A helical minibinder against a MarR family regulator

The target was a MarR family transcriptional regulator from Hyphomicrobiales incertae sedis, or possibly one domain of it. Its site was mostly helical, running from a nonpolar patch past several arginines to a loop bearing glutamates and the helix after it.

Target sequence: MKTMEHKPNCLQLGFLLADTARILRRIIDKRAKTIGMSRAQWAVLSRISRNEGLRQVDLAGEMEMEPISVARIIDKLQAAGLVERRPDPSDRRAYRLHLLPAAAPVLEQVRAIGASVLDPALAHLKPEQLEALIATIGDLRANLLNIETENVGSSETNSAA

The starting design, a 63-residue minibinder: MSEELLRRVEKRVVRSDIPAFYEFAAMARELGDEELAERYEELAEDEYQDIVEFVEEELKYEQ

Backbone model:
């Protein structure tokens, strides 16, 4: 086969970014499981940490999960002492979700797992190489965000809010 | 796969990156890079499996 006439560098980069991110997520999820945190538990706990006081039904909608599944996951997190349900003062059938103090070190443990994977995976790089890699990926991200904004502006009324 | 599992998986697949990965595989083939096309297809299959596993976990919490 005559395969050397074309070098699809952009598609290769796209693949590497997507596959690398997926592999990293998979390793982090597996390691989080060894400390008793399933992927679903982590996702729920993380979302609550970013919006304490949100209603349980709203969490289910935001995560596109069935309400019964979210309720069971929150039961597990509550039994672990990580979250609590408080009755919604404006709707006695609703619960608002709050972190308990024990959640803070758990959240930090999971975030530290990410570093524990990335640090050795990048250990062969000199500091200047790592800085250049971060800058390049950051530039790519910024350029993609700009392209996304331009597409919205060119395809419909500009409503950048 | 139960009907409910399949329904939830298919709903997530539509909103995932899987459709884009198959589009990129097709683009790679148009460029003559069959190996990259197969890599994108493998990525889509891996993502599909990740979705199945997540929905299976969700259903276990419901039991």
């Amino acid at each position: 086969m005559k395969t050397m006439e074309h070098k699809p560098n952009c598609l290769q980069l796209g693949f590497l970014l997507a596959d690398t991110a997926r592999i990293l997520r998979r390793i982090i999820d597996k390691r989080a499981k060894t400390i008793g945190m399933s992927r679903a538990q982590w996702a729920v706990l993380s979302r609550i940490s970013r919006n304490e006081g949100l209603r349980q039904v709203d969490l289910a909608g935001e995560m596109e999960m069935e309400p019964i599944s979210v309720a069971r996951i929150i039961d597990k997190l509550q039994a672990a002492g990580l979250v609590e349900r408080r009755p919604d003062p404006s709707d006695r059938r609703a619960y608002r979700l709050h972190l308990l103090p024990a959640a803070a070190p758990v959240l930090e443990q999971v975030r530290a797992i990410g570093a524990s994977v990335l640090d050795p995976a990048l250990a062969h790089l000199k500091p200047e190489q790592l800085e250049a890699l971060i800058a390049t990926i950051g530039d790519l991200r910024a350029n993609l965000l700009n392209i996304e904004t331009e597409n919205v502006g060119s395809s419909e009324t500009n409503s950048a809010a | 796969m139960s009907e409910e599992l399949l329904r939830r998986v298919e709903k997530r697949v539509v909103r995932s990156d899987i459709p884009a990965f198959y589009e990129f595989a097709a683009m790679a083939r148009e460029l003559g890079d069959e190996e990259l096309a197969e890599r994108y297809e493998e990525l889509a299959e891996d993502e599909y499996q990740d979705i199945v596993e997540f929905v299976e976990e969700e259903l276990k919490y419901e039991q």

Every structure and binding effect described here was predicted by computation, not measured. Each round made one edit to the template, meaning the best design up to that point.

The first round made Y40E in the binder's third helix, where the tyrosine lay against target L11 and F15 and hydrogen-bonded to their backbone. The modeled complex suggested that the edit greatly loosened binding relative to the template. The variant could not be placed reliably, probably because a charge had replaced a ring covering nonpolar surface.

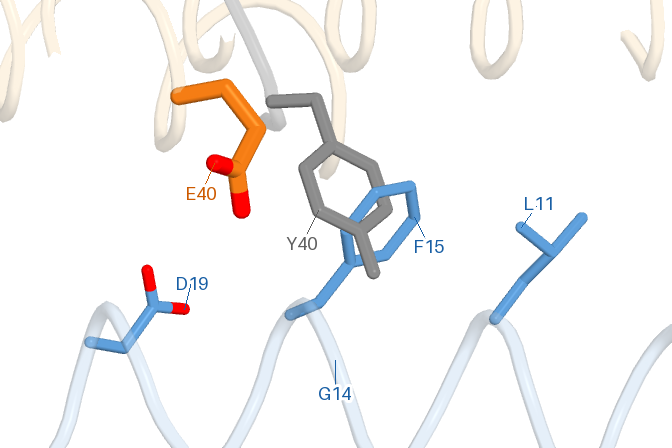
Y40E beside target L11, G14, F15 and D19, with the old side chain gray, the new one orange and target residues blue. The close-ups each come from a single predicted structure, whose polar contacts are dashed; a bond that most other predictions lack is treated as absent in the text.

Next came L43K, a turn further along, where leucine touched target F15, A18 and D19. It seemed from the prediction that this variant bound far less strongly than the template. Its pose was uncertain, but any attraction to D19 presumably failed to repay the lost nonpolar packing.

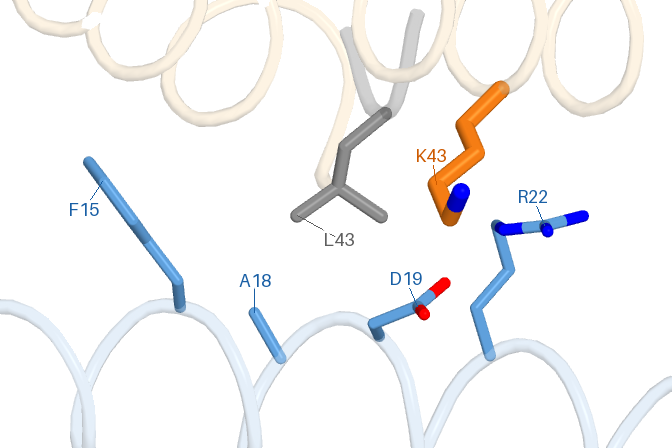
L43K with target F15, A18, D19 and R22.

In the third round, R39H replaced a binder arginine that rested on target F15. According to the prediction, the variant bound much worse than the template. No dependable pose emerged; a short, rigid ring may have been unable to follow F15 as a flexible chain could.

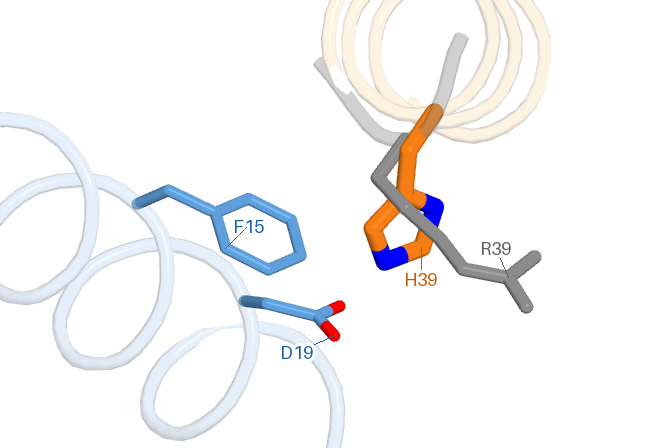
R39H with target F15 and D19.

Y61R altered a tyrosine near the binder's end that hydrogen-bonded to target S38 and Q41 and packed against Q41, I73 and K76. The modeling suggested that the edit loosened binding. The new contacts could not be trusted, though a positive charge near K76 was plausibly a poor substitute for the ring.

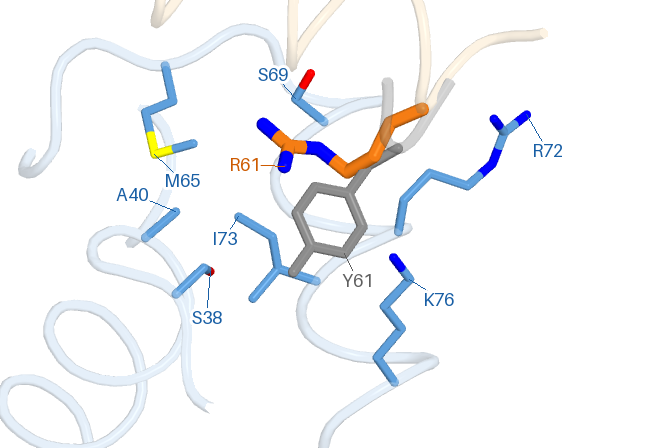
Y61R with target S38, R72, I73 and K76 among its neighbors.

In the binder's first helix, R8K exchanged an arginine that leaned on target E66. The variant seemed, in the model, to bind less strongly than the template. Lysine formed a salt bridge with E66, and binder Y61 gained contact with target S69, but binder E62 also came against E66. Repulsion between those glutamates may have outweighed the gains.

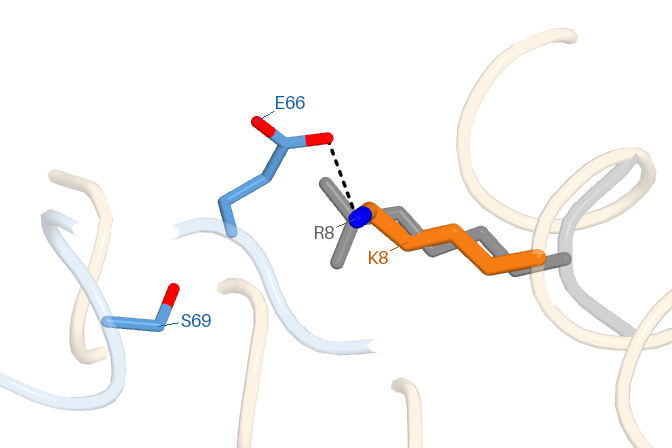
R8K with target E66 and S69.

The sixth round made L36N, at a leucine nestled against target L11, Q12 and F15. The prediction had this variant binding far worse than the template. Its placement was unresolved, and the likely cause was a small polar amide facing a largely hydrophobic patch.

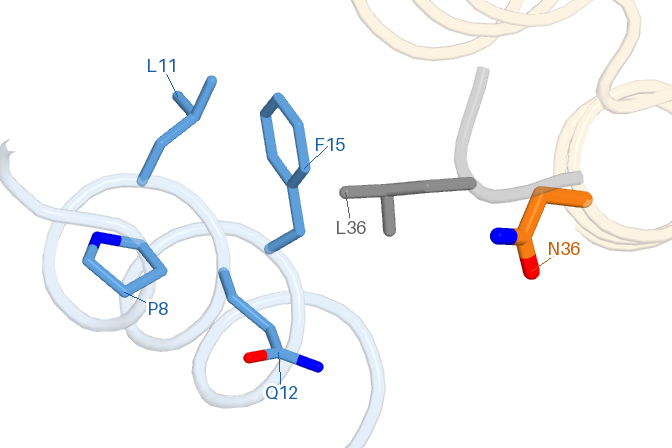
L36N with target P8, L11, Q12 and F15.

R15N shortened a first-helix arginine that lay against target E64. The modeled complex suggested essentially no change in binding, and the template was kept. Asparagine only grazed E64, and binder Y61 lost its hydrogen bond to target Q41, so neither contact appeared to contribute much.

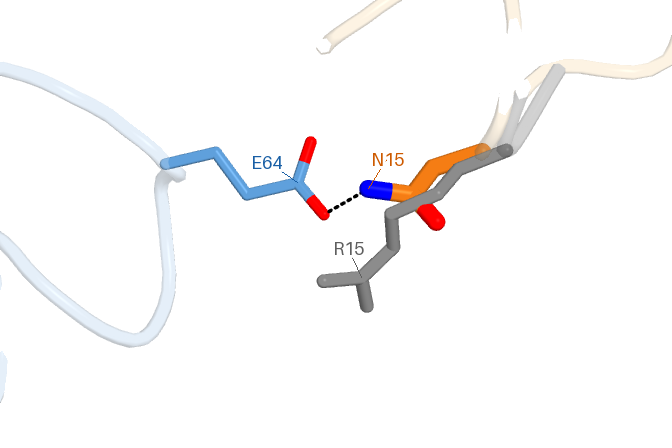
R15N with target E64.

D50S replaced a third-helix aspartate that made a salt bridge with target R25 and a backbone hydrogen bond to target R39. As computed, the variant seemed to bind about as strongly as the template, and it was not retained. Serine kept the backbone bond and added another hydrogen bond to target R39, perhaps offsetting the lost salt bridge.

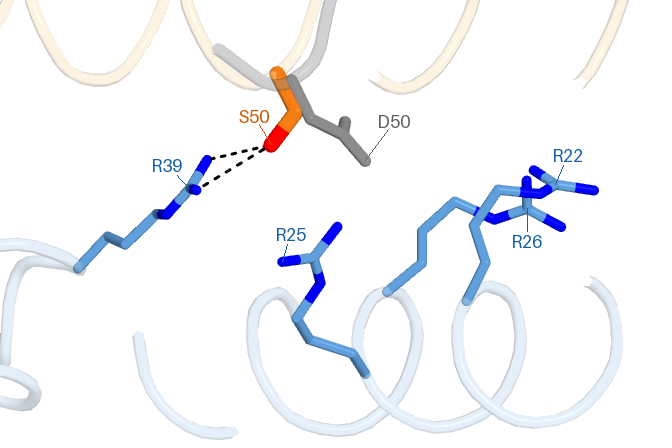
D50S with target R22, R25, R26 and R39.

The ninth round, R39Q, returned to the binder arginine resting on target F15. According to the prediction, the variant bound better, and it became the template. Glutamine lay against F15 too, so the contacts did not explain the gain. A flexible, uncharged chain may have suited the position better than either arginine or histidine.

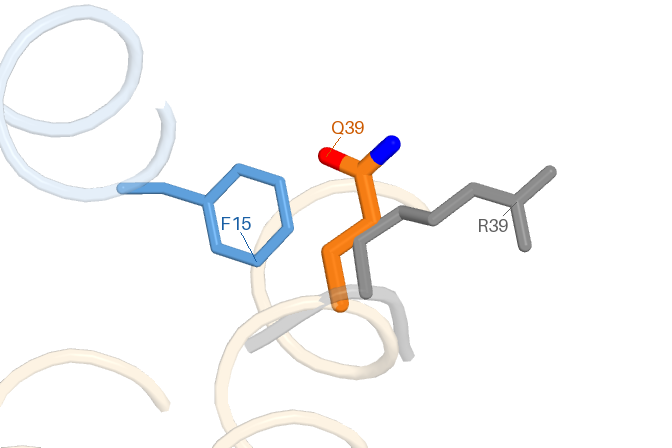
R39Q with target F15.

F54M changed a third-helix phenylalanine that contacted target R39, A40 and M65. The modeled complex suggested that the edit tightened binding, and it was carried forward with R39Q. Methionine touched only target R39, and hydrogen bonds from binder R12, D50 and E58 to target M63, R39 and E66, respectively, disappeared. These losses did not account for the gain, though a slimmer chain may have fitted more easily than the ring.

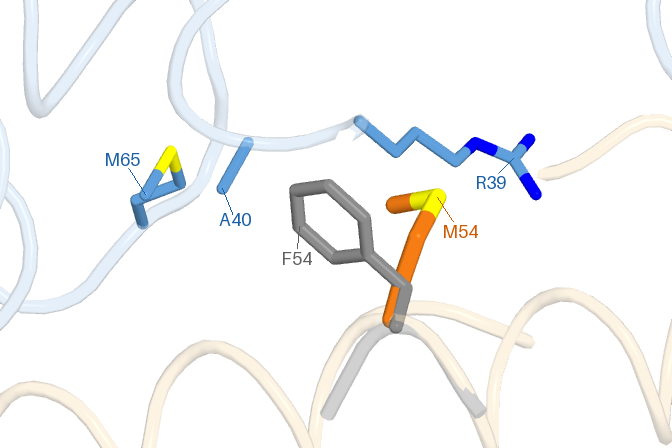
F54M with target R39, A40 and M65.

Y61E revisited the tyrosine that now hydrogen-bonded to target S38 and lay against Q41, R72, I73 and K76. It seemed from the model that the variant bound less strongly than the template. Glutamate kept the S38 bond and made a salt bridge and backbone hydrogen bond with K76, but the ring's packing vanished, and binder E57 lost hold of target S38 and A40. With both charges disfavored here, the ring was probably what mattered.

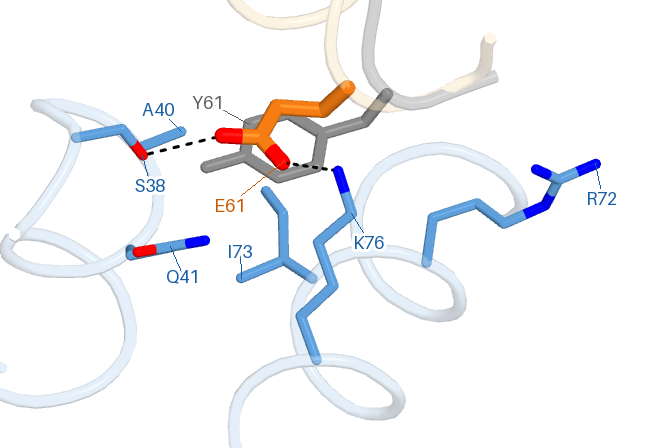
Y61E with target S38, A40, Q41, R72, I73 and K76.

E47T replaced a third-helix glutamate that had paired with target R25 in the starting design but by now only brushed target R22. The variant was predicted to bind better and became the template. Threonine was just as marginal a partner for R22, while binder E57 lost its bond to target S38 and its packing against A40. The contacts left the improvement unexplained.

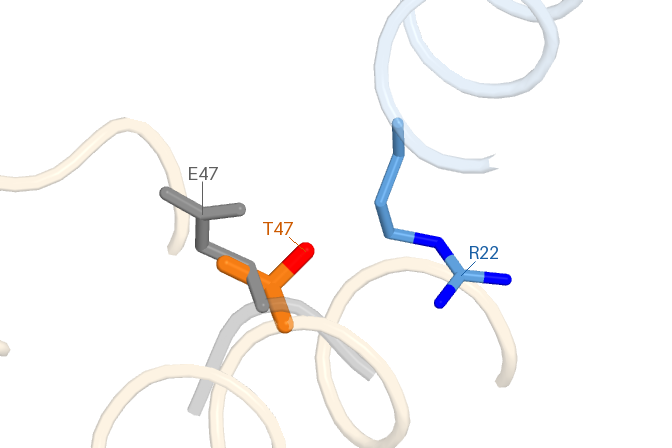
E47T with target R22.

In the thirteenth round, R12Y replaced a first-helix arginine that hydrogen-bonded to the backbone of target E64. The modeled complex suggested much looser binding than the template's. Tyrosine merely skimmed target E64, M65 and E66, although binder E58 gained contact with target S69. This acidic loop probably preferred a long, positively charged hydrogen-bond donor.

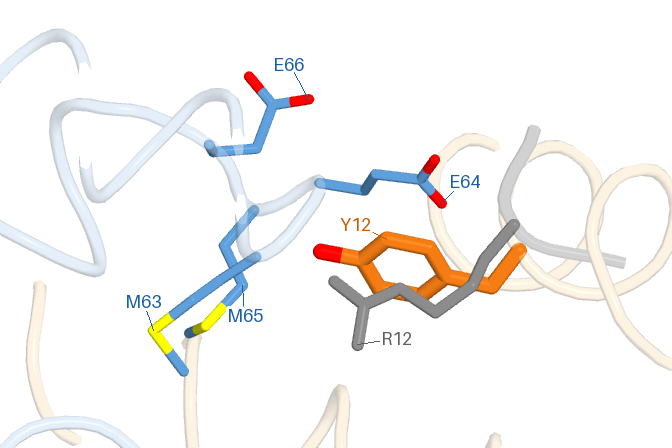
R12Y with target M63, E64, M65 and E66.

M54L exchanged the methionine lying against target R39. The variant seemed, by computation, to bind about as strongly as the template, so methionine stayed. Leucine made the same contact, consistent with a position where either aliphatic chain served better than phenylalanine.

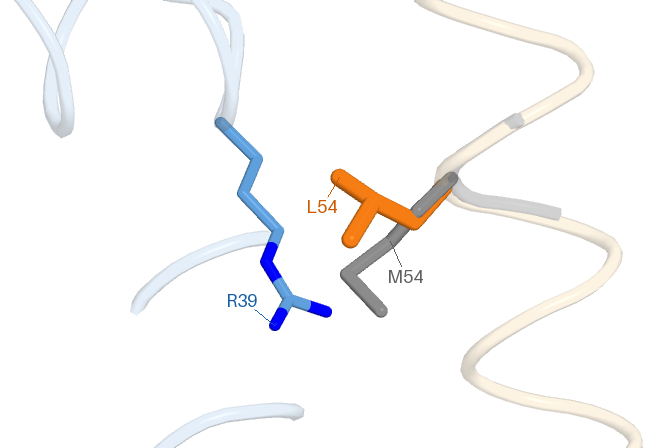
M54L with target R39.

E62W replaced a glutamate at the end of the third helix that touched target I68 and S69 and hydrogen-bonded to the latter. According to the prediction, the variant bound far worse than the template. Tryptophan lay against target E66 and I68 without the S69 bond, and binder E57 lost its bond to the backbone of target A40. The bulky ring may have displaced this end of the helix.

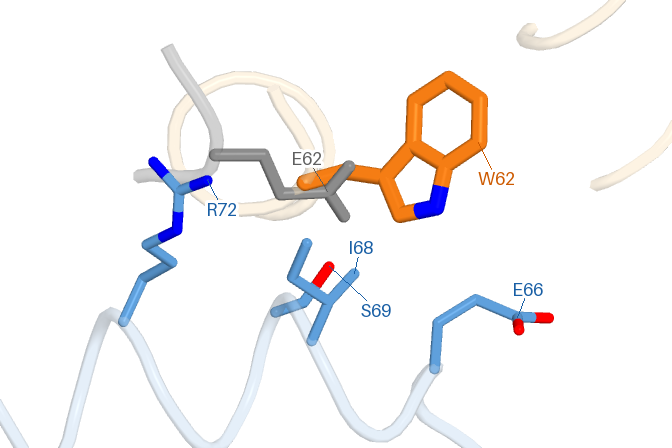
E62W with target E66, I68, S69 and R72.

E57K reversed the charge of the binder glutamate bonded to the backbone of target A40. The modeled complex suggested that the edit greatly loosened binding. Lysine lost that bond and sat near target K33, probably trading a useful hydrogen-bond acceptor for repulsion between like charges.

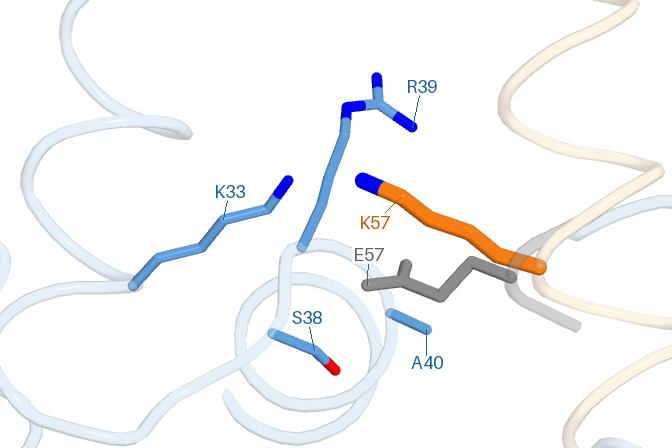
E57K with target K33, S38, R39 and A40.

D50E lengthened the binder aspartate, which in this template rested on target R22 and formed salt bridges with R22 and R26. It seemed from the prediction that the variant bound about as strongly as the template, which was kept. Glutamate preserved both bridges and added packing against R26. Binder E57 traded its A40 backbone bond for other contacts with target S38, R39 and A40, while binder R15 lost a salt bridge with target E64. The gains and losses may have cancelled.

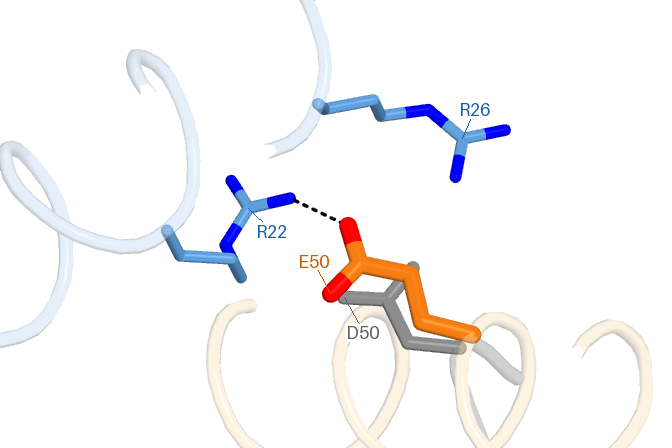
D50E with target R22 and R26.

The best design overall carried R39Q, E47T and F54M. It was predicted to bind far better than the starting design, through a confidently modeled interface.

Final sequence: MSEELLRRVEKRVVRSDIPAFYEFAAMARELGDEELAEQYEELAEDTYQDIVEMVEEELKYEQ

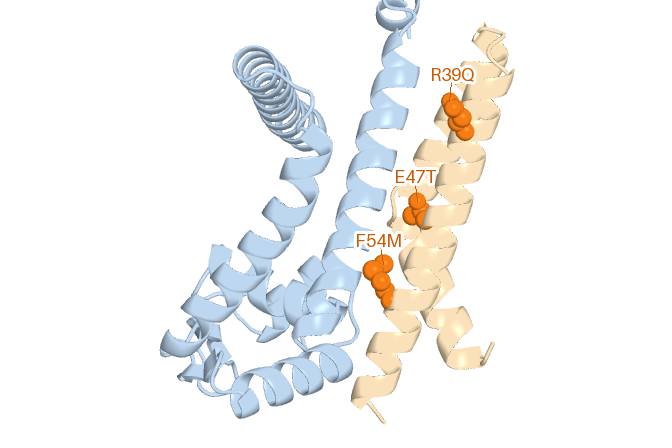
The whole final complex, with the target pale blue, the binder pale orange and the side chains that differ from the start as orange spheres.

Taken together, the predictions favored a binder whose third helix carried most of the interface. Around target L11 and F15, they called for nonpolar or aromatic side chains at binder L36, Y40 and L43, with glutamine at 39. Further along, they favored threonine over glutamate at binder position 47, methionine or leucine at 54, a tyrosine ring at 61, and glutamates at 57 and 62 to hydrogen-bond with target A40 and S69. On the first helix, arginines at 8 and 12 suited the target's acidic loop. Binder positions 15 and 50 tolerated the edits tried.

The predictions disfavored charged or small polar replacements at binder positions 36, 40 and 43, histidine at 39, either charge at 61, lysine at 8 or 57, and the aromatic rings tried at 12 and 62. A new salt bridge was not enough to improve predicted binding, and none of the retained edits gained a new contact.